Researcher: The target is a small RNA 2'-O-methyltransferase from Alphaproteobacteria, with this sequence: MTTALHDARLRAVCAAVQDTGARTLLDLGCGAGDLLLRLARVPQFTRLTGIDIDLASLRQAQARLADLPAEARAKVQLAQASMTAAHAKLRGYDCACLVETIEHLPLADLNRLERALFADMRPGHVIVTTPNAEFNPVLGVPAHRFRHPGHHFEWDRTRFQGWAEGVAARHGYSIRRHDIGETHPALGGASQMAVFARLG

The starting design is an 86-residue minibinder: MKYKVRIPGVDLEVTRTKKSDEEEDETTLDVRDAETGEYLLTIRVYKAKDNPENPVTIFLVEAEDPEDRFIAAEIIGQFKIIEEEE

A model of the two together, with the target as the first chain:
């Protein structure tokens, strides 16, 4: 089941990826394949690779791919891997996505992810979504809690922007931030998205 | 090597073959119905060697029927168990 917010996230990511013109894509932390299933039917893409460390998630993704038409299925490849490590097979993709993924990492692992993704994999575009902590009161989340017990952090818009700008400057990317979901005039949306584009 | 794998509704015989070069290990899983010997599907598993502490393991499923592709999903979920039974 996909919540309305998760559906909004997937729609925003799908639109952003298509706007890049990417033909090949890494879905880092692909889970049960929600994004992969949407993109597989889009003619623009020739290769979609879903990466997850959890075999139970990859089992679910594979089962959901089983009923896709042959053309869509042929695009999709699943791999068990850590997104925080360098690997030759993950280089050369046009775009990589981190959909609601970074907040599940301890900060030390976020630094490893930065190097692996922006220095080693170096896709032409990177799309990152994460919760907007400013929206938590609208969702009824108490001030002392995160939305999910597995989150190591939840950032407000200023903190996410600063992180994204730092990463972009260190690795030669440009960056734009967007709100995801229905926006509140003062608080933004329930999630936020950064779109990185490689300079050169 | 041959292994018996049980999943709901079917007993399977999996024949595992490995080959290796400098860049990767390739494991082929030939999956058959354990009672009839009927071929059902192949799973090819590629494990890259360039970062042994953090390998990338790619799964490719070769099956014509959706039911066989669902079987492949269950085998992928159990892959660590199958790999360890050596």
């Amino acid at each position: 089941m996909t919540t309305a917010l998760h559906d909004a996230r997937l729609r925003a990511v799908c639109a952003a990826v298509q706007d890049t013109g990417a033909r090949t894509l890494l879905d880092l932390g692909c889970g049960a394949g929600d994004l992969l299933l949407r993109l597989a039917r889009v003619p623009q893409f020739t290769r979609l690779t879903g990466i997850d460390i959890d075999l139970a998630s990859l089992r679910q993704a594979q089962a959901r791919l089983a009923d896709l038409p042959a053309e869509a299925r042929a695009k999709v490849q699943l791999a068990q891997a850590s997104m925080t490590a360098a690997h030759a097979k993950l280089r050369g993709y046009d775009c990589a996505c981190l959909v609601e993924t970074i907040e599940h990492l301890p900060l030390a692992d976020l630094n490893r992810l930065e190097r692996a993704l922006f220095a080693d994999m170096r896709p032409g575009h990177v799309i990152v979504t994460t919760p907007n902590a400013e929206f938590n009161p609208v969702l009824g989340v108490p001030a002392h809690r995160f939305r999910h017990p597995g989150h190591h952090f939840e950032w407000d818009r200023t903190r996410f922007q600063g992180w994204a700008e730092g990463v972009a400057a260190r690795h030669g990317y440009s960056i734009r931030r967007h709100d995801i979901g229905e926006t509140h005039p003062a608080l933004g949306g329930a999630s936020q998205m950064a779109v990185f584009a490689r300079l050169g | 090597m041959k292994y018996k794998v049980r999943i709901p509704g079917v007993d399977l015989e999996v024949t595992r073959t490995k080959k290796s070069d400098e860049e990767e290990d390739e494991t082929t899983l030939d999956v058959r119905d354990a009672e009839t010997g009927e071929y059902l599907l192949t799973i090819r598993v590629y494990k890259a060697k360039d970062n042994p502490e953090n390998p990338v393991t790619i799964f490719l499923v070769e099956a014509e029927d959706p039911e066989d592709r669902f079987i492949a999903a269950e085998i992928i979920g159990q892959f660590k168990i199958i790999e360890e039974e050596e």

Where does it sit?

Modeller: Its fifth strand pairs with a target strand, binder T57 and F59 making backbone hydrogen bonds to target Q80 and L78. The binder's helix lies against the target's helical stretch from R59 to A66, while a binder loop and nearby strands meet target residues A85 to K89. All structures here are computed, and every effect on binding is a judgment from a predicted interface, not a measurement.

Researcher: What does P55→L do? This proline, in the binder loop before the pairing strand, only grazes target Q80 and A81.

Modeller: The mutant is predicted to bind far worse, with no reliable placement on the target. Proline restricts the backbone, so it may shape the entry into the strand.

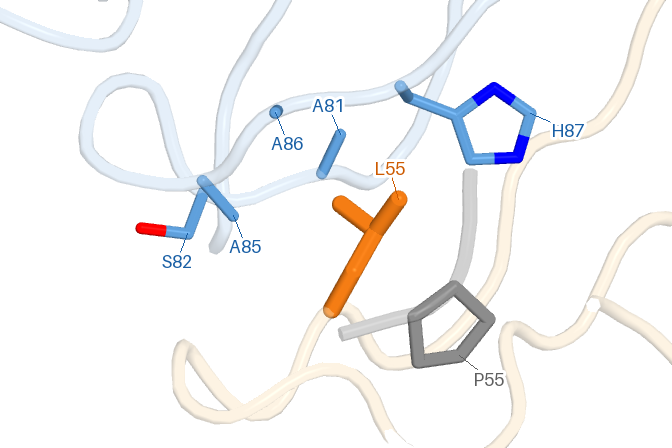
P55→L near target A81, S82 and H87, with the old side chain gray, the new one orange and target residues blue. Here and below, any dashes link polar atoms that lie close in one sampled model; a bond that most other predictions lack is treated as absent in the text.

Researcher: And E24→A with V56→W? Binder E24 forms a salt bridge with target K89, and V56, on the pairing strand, rests against target A81 and H87.

Modeller: Predicted affinity is much lower, and the binder finds no convincing position. Losing the charge pair could be responsible, as could crowding by tryptophan.

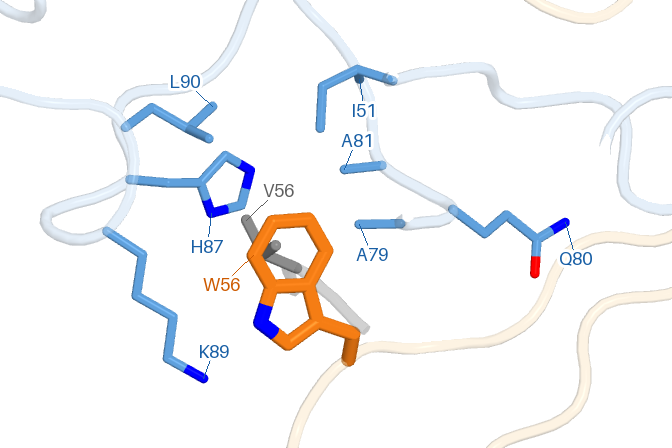
V56→W beside target A81, H87, K89 and L90.

Researcher: What about T57→R? The threonine's contact is its backbone pairing with target Q80.

Modeller: This is predicted to improve binding greatly, and the mutant becomes the working design. Arginine keeps the pairing and adds a further hydrogen bond to Q80, probably because its long polar side chain can reach the glutamine. The binder's helix also gains contacts: R69 makes a backbone hydrogen bond to target Q62, and I76 meets target L58.

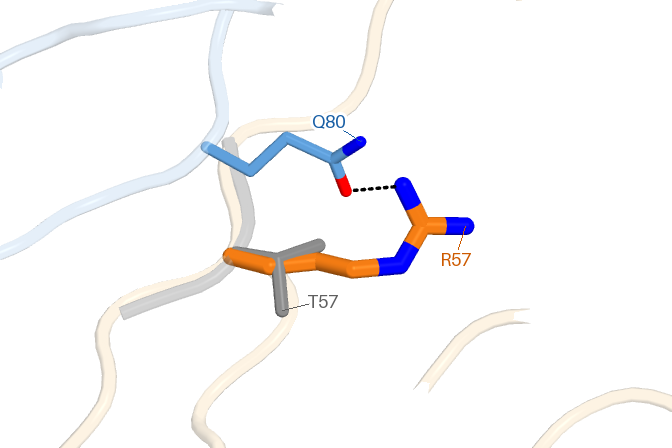
T57→R beside target Q80.

Researcher: How does P55→I fare? The proline now brushes target Q80, A81 and H87.

Modeller: Predicted binding is sharply reduced, and no dependable complex emerges. Like leucine, isoleucine is hydrophobic but lacks the ring, which suggests that backbone shape matters here.

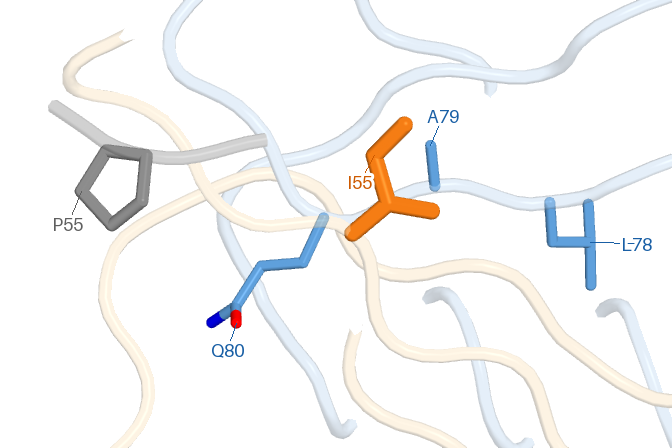
P55→I overlaid on the working design's pose, near target L78, A79 and Q80.

Researcher: And I76→W, in the binder's helix? The isoleucine sits against target L58 and Q62.

Modeller: It is computed to be highly unfavorable, leaving the binder's position uncertain. Tryptophan is probably too large for the space between the helices.

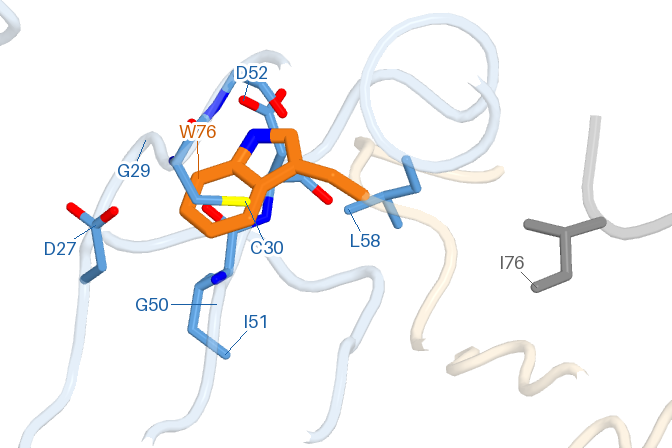
I76→W overlaid on the working design's pose, with target I51, D52 and L58 among the residues drawn.

Researcher: Take I58→L with R69→W. Binder I58, on the pairing strand, touches target Q77, A79 and K89. Helix residue R69 hydrogen-bonds to target Q62 and the A66 backbone, and lies against A66 and the like-charged R73.

Modeller: The mutant is predicted to bind much worse, and it docks differently. The leucine now meets target A79, A81, H87 and L90, while the tryptophan lies on target L58, R59, Q62 and L78. These contacts seem a poor trade for the earlier arrangement, though either substitution could cause the shift.

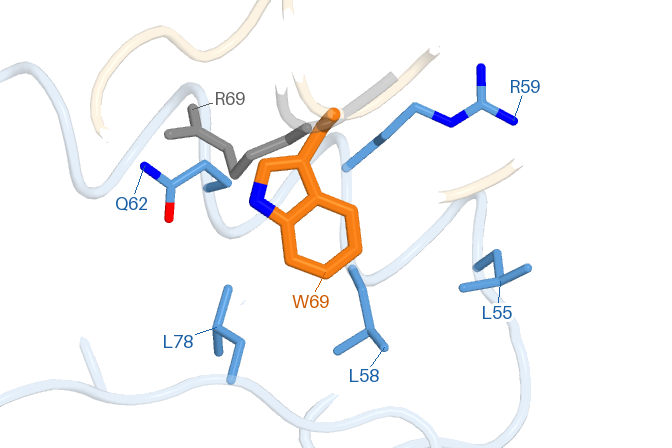
R69→W with the earlier binder overlaid on the new pose, near target L58, R59, Q62 and L78.

Researcher: What about R69→F with E74→T? The arginine has those same contacts, and E74, also in the binder's helix, leans on target R59 and forms a salt bridge with it.

Modeller: The pair is predicted to impair binding severely, with no trustworthy docking. Phenylalanine's side chain cannot hydrogen-bond as arginine's can, and threonine has no charge to pair with R59. Either loss might be enough.

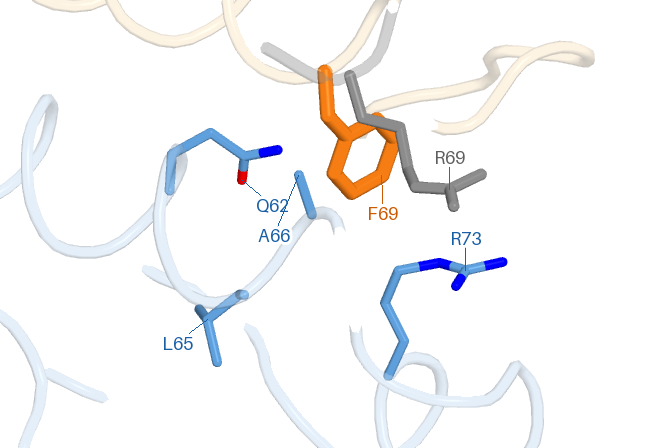
R69→F overlaid on the working design's pose, near target Q62, A66 and R73.

Researcher: And R69→V with G77→Q? Binder R69 lies by target Q62, A66 and R73, and G77, further along the helix, only skims target L55 and R59.

Modeller: Predicted affinity falls steeply, and the placement is unresolved. Valine lacks arginine's reach, and glutamine may crowd a close approach that glycine allows. Removing the like-charge pair with target R73 rescues none of these mutants, but each carries a second substitution, so R69's own contribution is unclear.

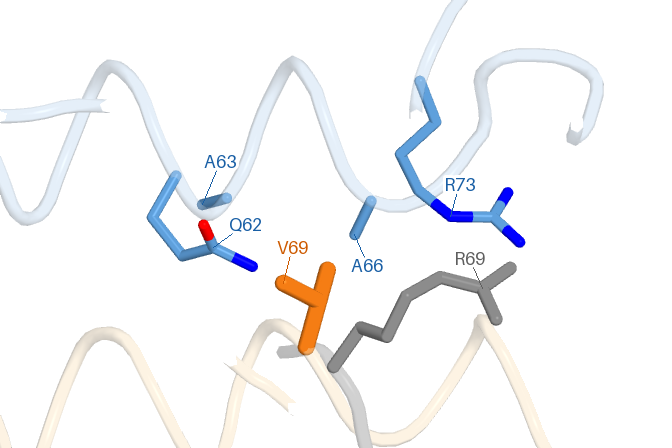
R69→V overlaid on the working design's pose, near target Q62, A63, A66 and R73.

Researcher: What happens with E24→V and D50→I? Binder E24 pairs with target K89, and loop residue D50 hydrogen-bonds to the backbone of target A88.

Modeller: Together they are computed to be strongly unfavorable, and the complex is poorly defined. Hydrophobic side chains can make neither interaction, which plausibly loosens this polar edge of the interface. Their separate effects are unknown.

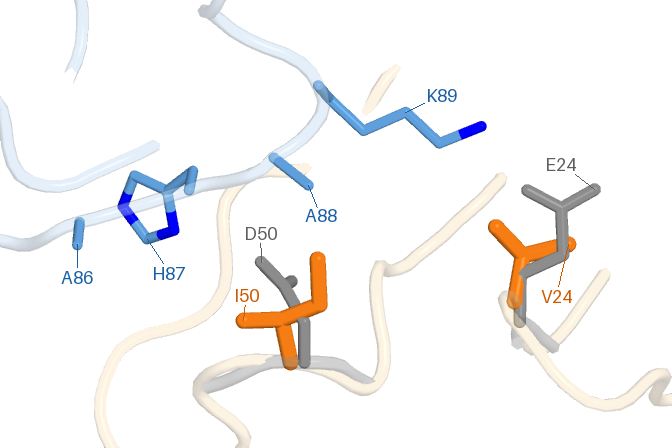
D50→I and E24→V overlaid on the working design's pose, near target H87, A88 and K89.

Researcher: And A72→K? This alanine in the binder's helix has only a glancing contact with target Q62.

Modeller: Predicted binding is greatly reduced, with no settled position for the binder. So slight a contact doesn't explain it, though a long, charged side chain may not fit there.

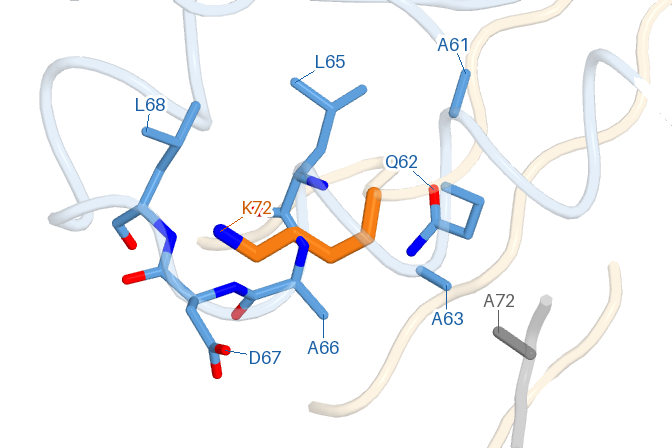
A72→K overlaid on the working design's pose, near target Q62, L65 and A66.

Researcher: How about V56→L with F70→K? Binder V56 touches target A81 and H87, and helix residue F70 now rests on target A63.

Modeller: This mutant is predicted to bind better and takes over as the working design, keeping R57. The leucine retains both contacts and extends to target K89 and L90, while the lysine lies on target A66 and forms a salt bridge with D67. Binder N51 gains contact with target H87, and binder A48 and I58 lose theirs with K89. Fuller packing and the new charge pair could both help, so neither substitution gets sole credit.

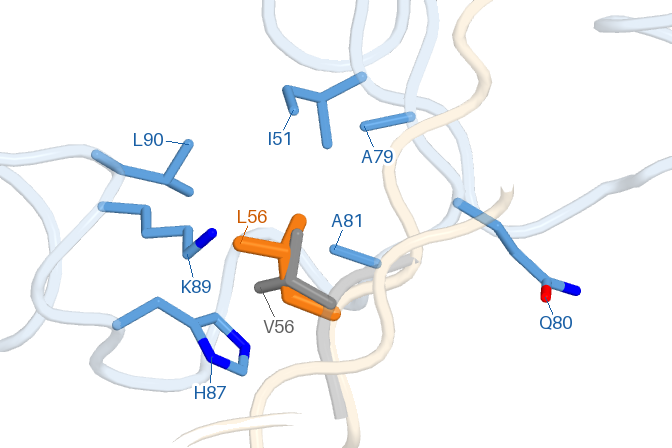
V56→L beside target A81, H87, K89 and L90.

Researcher: What does K80→E do? This lysine in the binder's helix hardly reaches target L55.

Modeller: Predicted binding is essentially unchanged, so the lysine stays. The glutamate rests against L55, and binder A48 regains target K89. Neither charge forms a salt bridge, which may be why the reversal matters little.

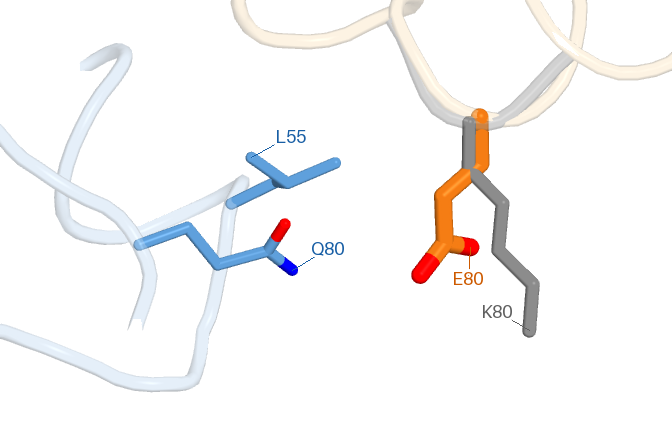
K80→E near target L55 and Q80.

Researcher: And A48→S, on the binder's fourth strand? In the working design the alanine has no lasting contact with the target.

Modeller: Predicted affinity is about the same, and the substitution is not kept. Serine makes no consistent contact either, so its hydroxyl apparently finds no target partner.

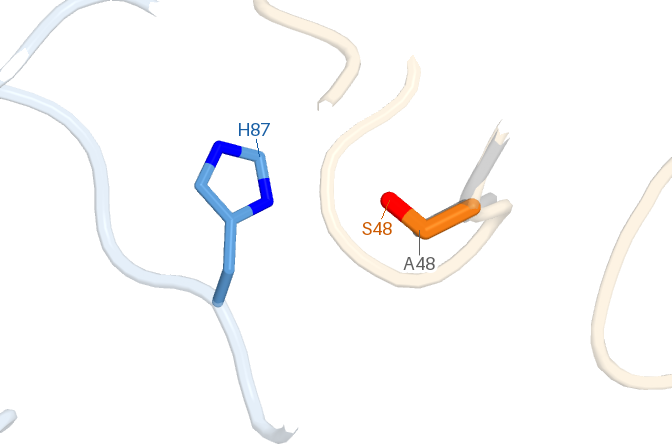
A48→S near target H87.

Researcher: What about T28→V, on the binder's third strand? The threonine doesn't reliably touch the target.

Modeller: The mutant is predicted to bind about as well, and the working design stands. Valine also stays clear of the target, and its similar branched shape probably suits the strand equally.

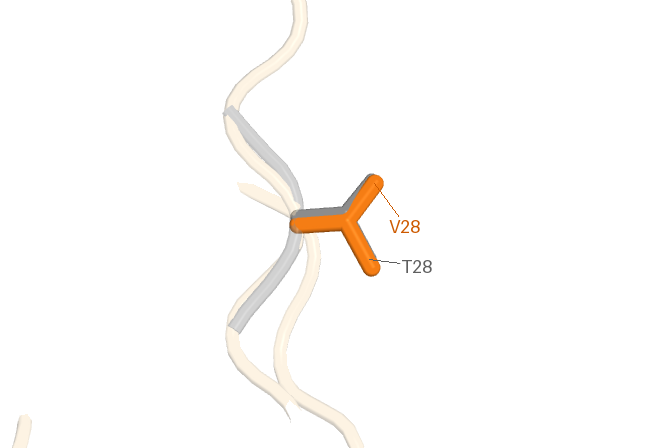
T28→V, with no target residue close enough to be drawn.

Researcher: And A73→L with I76→Q, both in the binder's helix? A73 nestles against target R59, Q62 and A63, and I76 against target L58 and Q62.

Modeller: These are predicted to impair binding heavily, and no credible docked structure results. Leucine may push the helices apart, or glutamine may weaken a hydrophobic contact, or both.

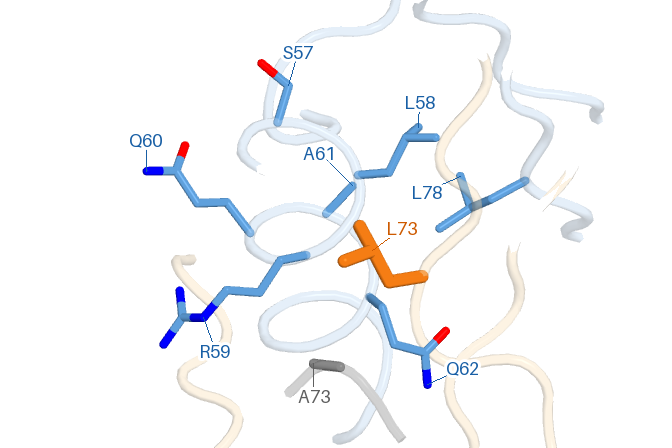
A73→L overlaid on the working design's pose, near target L58, R59 and Q62.

Researcher: Which design is best overall?

Modeller: The one carrying T57→R, V56→L and F70→K. It is predicted to bind far better than the start, with a confidently modelled interface. Its sequence is: MKYKVRIPGVDLEVTRTKKSDEEEDETTLDVRDAETGEYLLTIRVYKAKDNPENPLRIFLVEAEDPEDRKIAAEIIGQFKIIEEEE

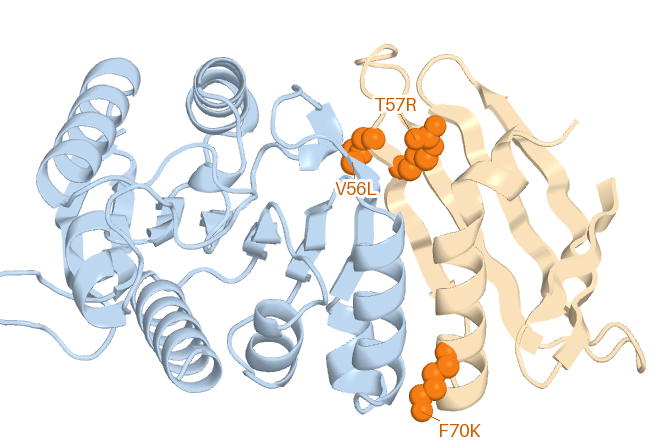
The final complex, with the target pale blue, the binder pale orange and side chains that differ from the start as orange spheres.

Researcher: So what does this target want from a binder?

Modeller: The predictions favor a strand whose positions 57 and 59 pair with target Q80 and L78. The clearest gain is arginine at 57, adding a hydrogen bond to Q80. They also favor leucine at 56, against target A81, H87, K89 and L90, together with lysine at 70, opposite target D67. Proline is preferred at 55.

Along the binder's helix, they favor keeping A72 and A73 small and I76 hydrophobic but of moderate size. The best design also retains binder E24 and E74, paired with target K89 and R59, and the hydrogen bonds of binder D50 and R69. Those four, like A73, are changed only in double mutants, so their individual importance is less certain.

The predictions argue against replacing that proline, adding bulk where the helices meet, and trading polar contacts for hydrophobic side chains. The substitutions at binder positions 28, 48 and 80 make little predicted difference.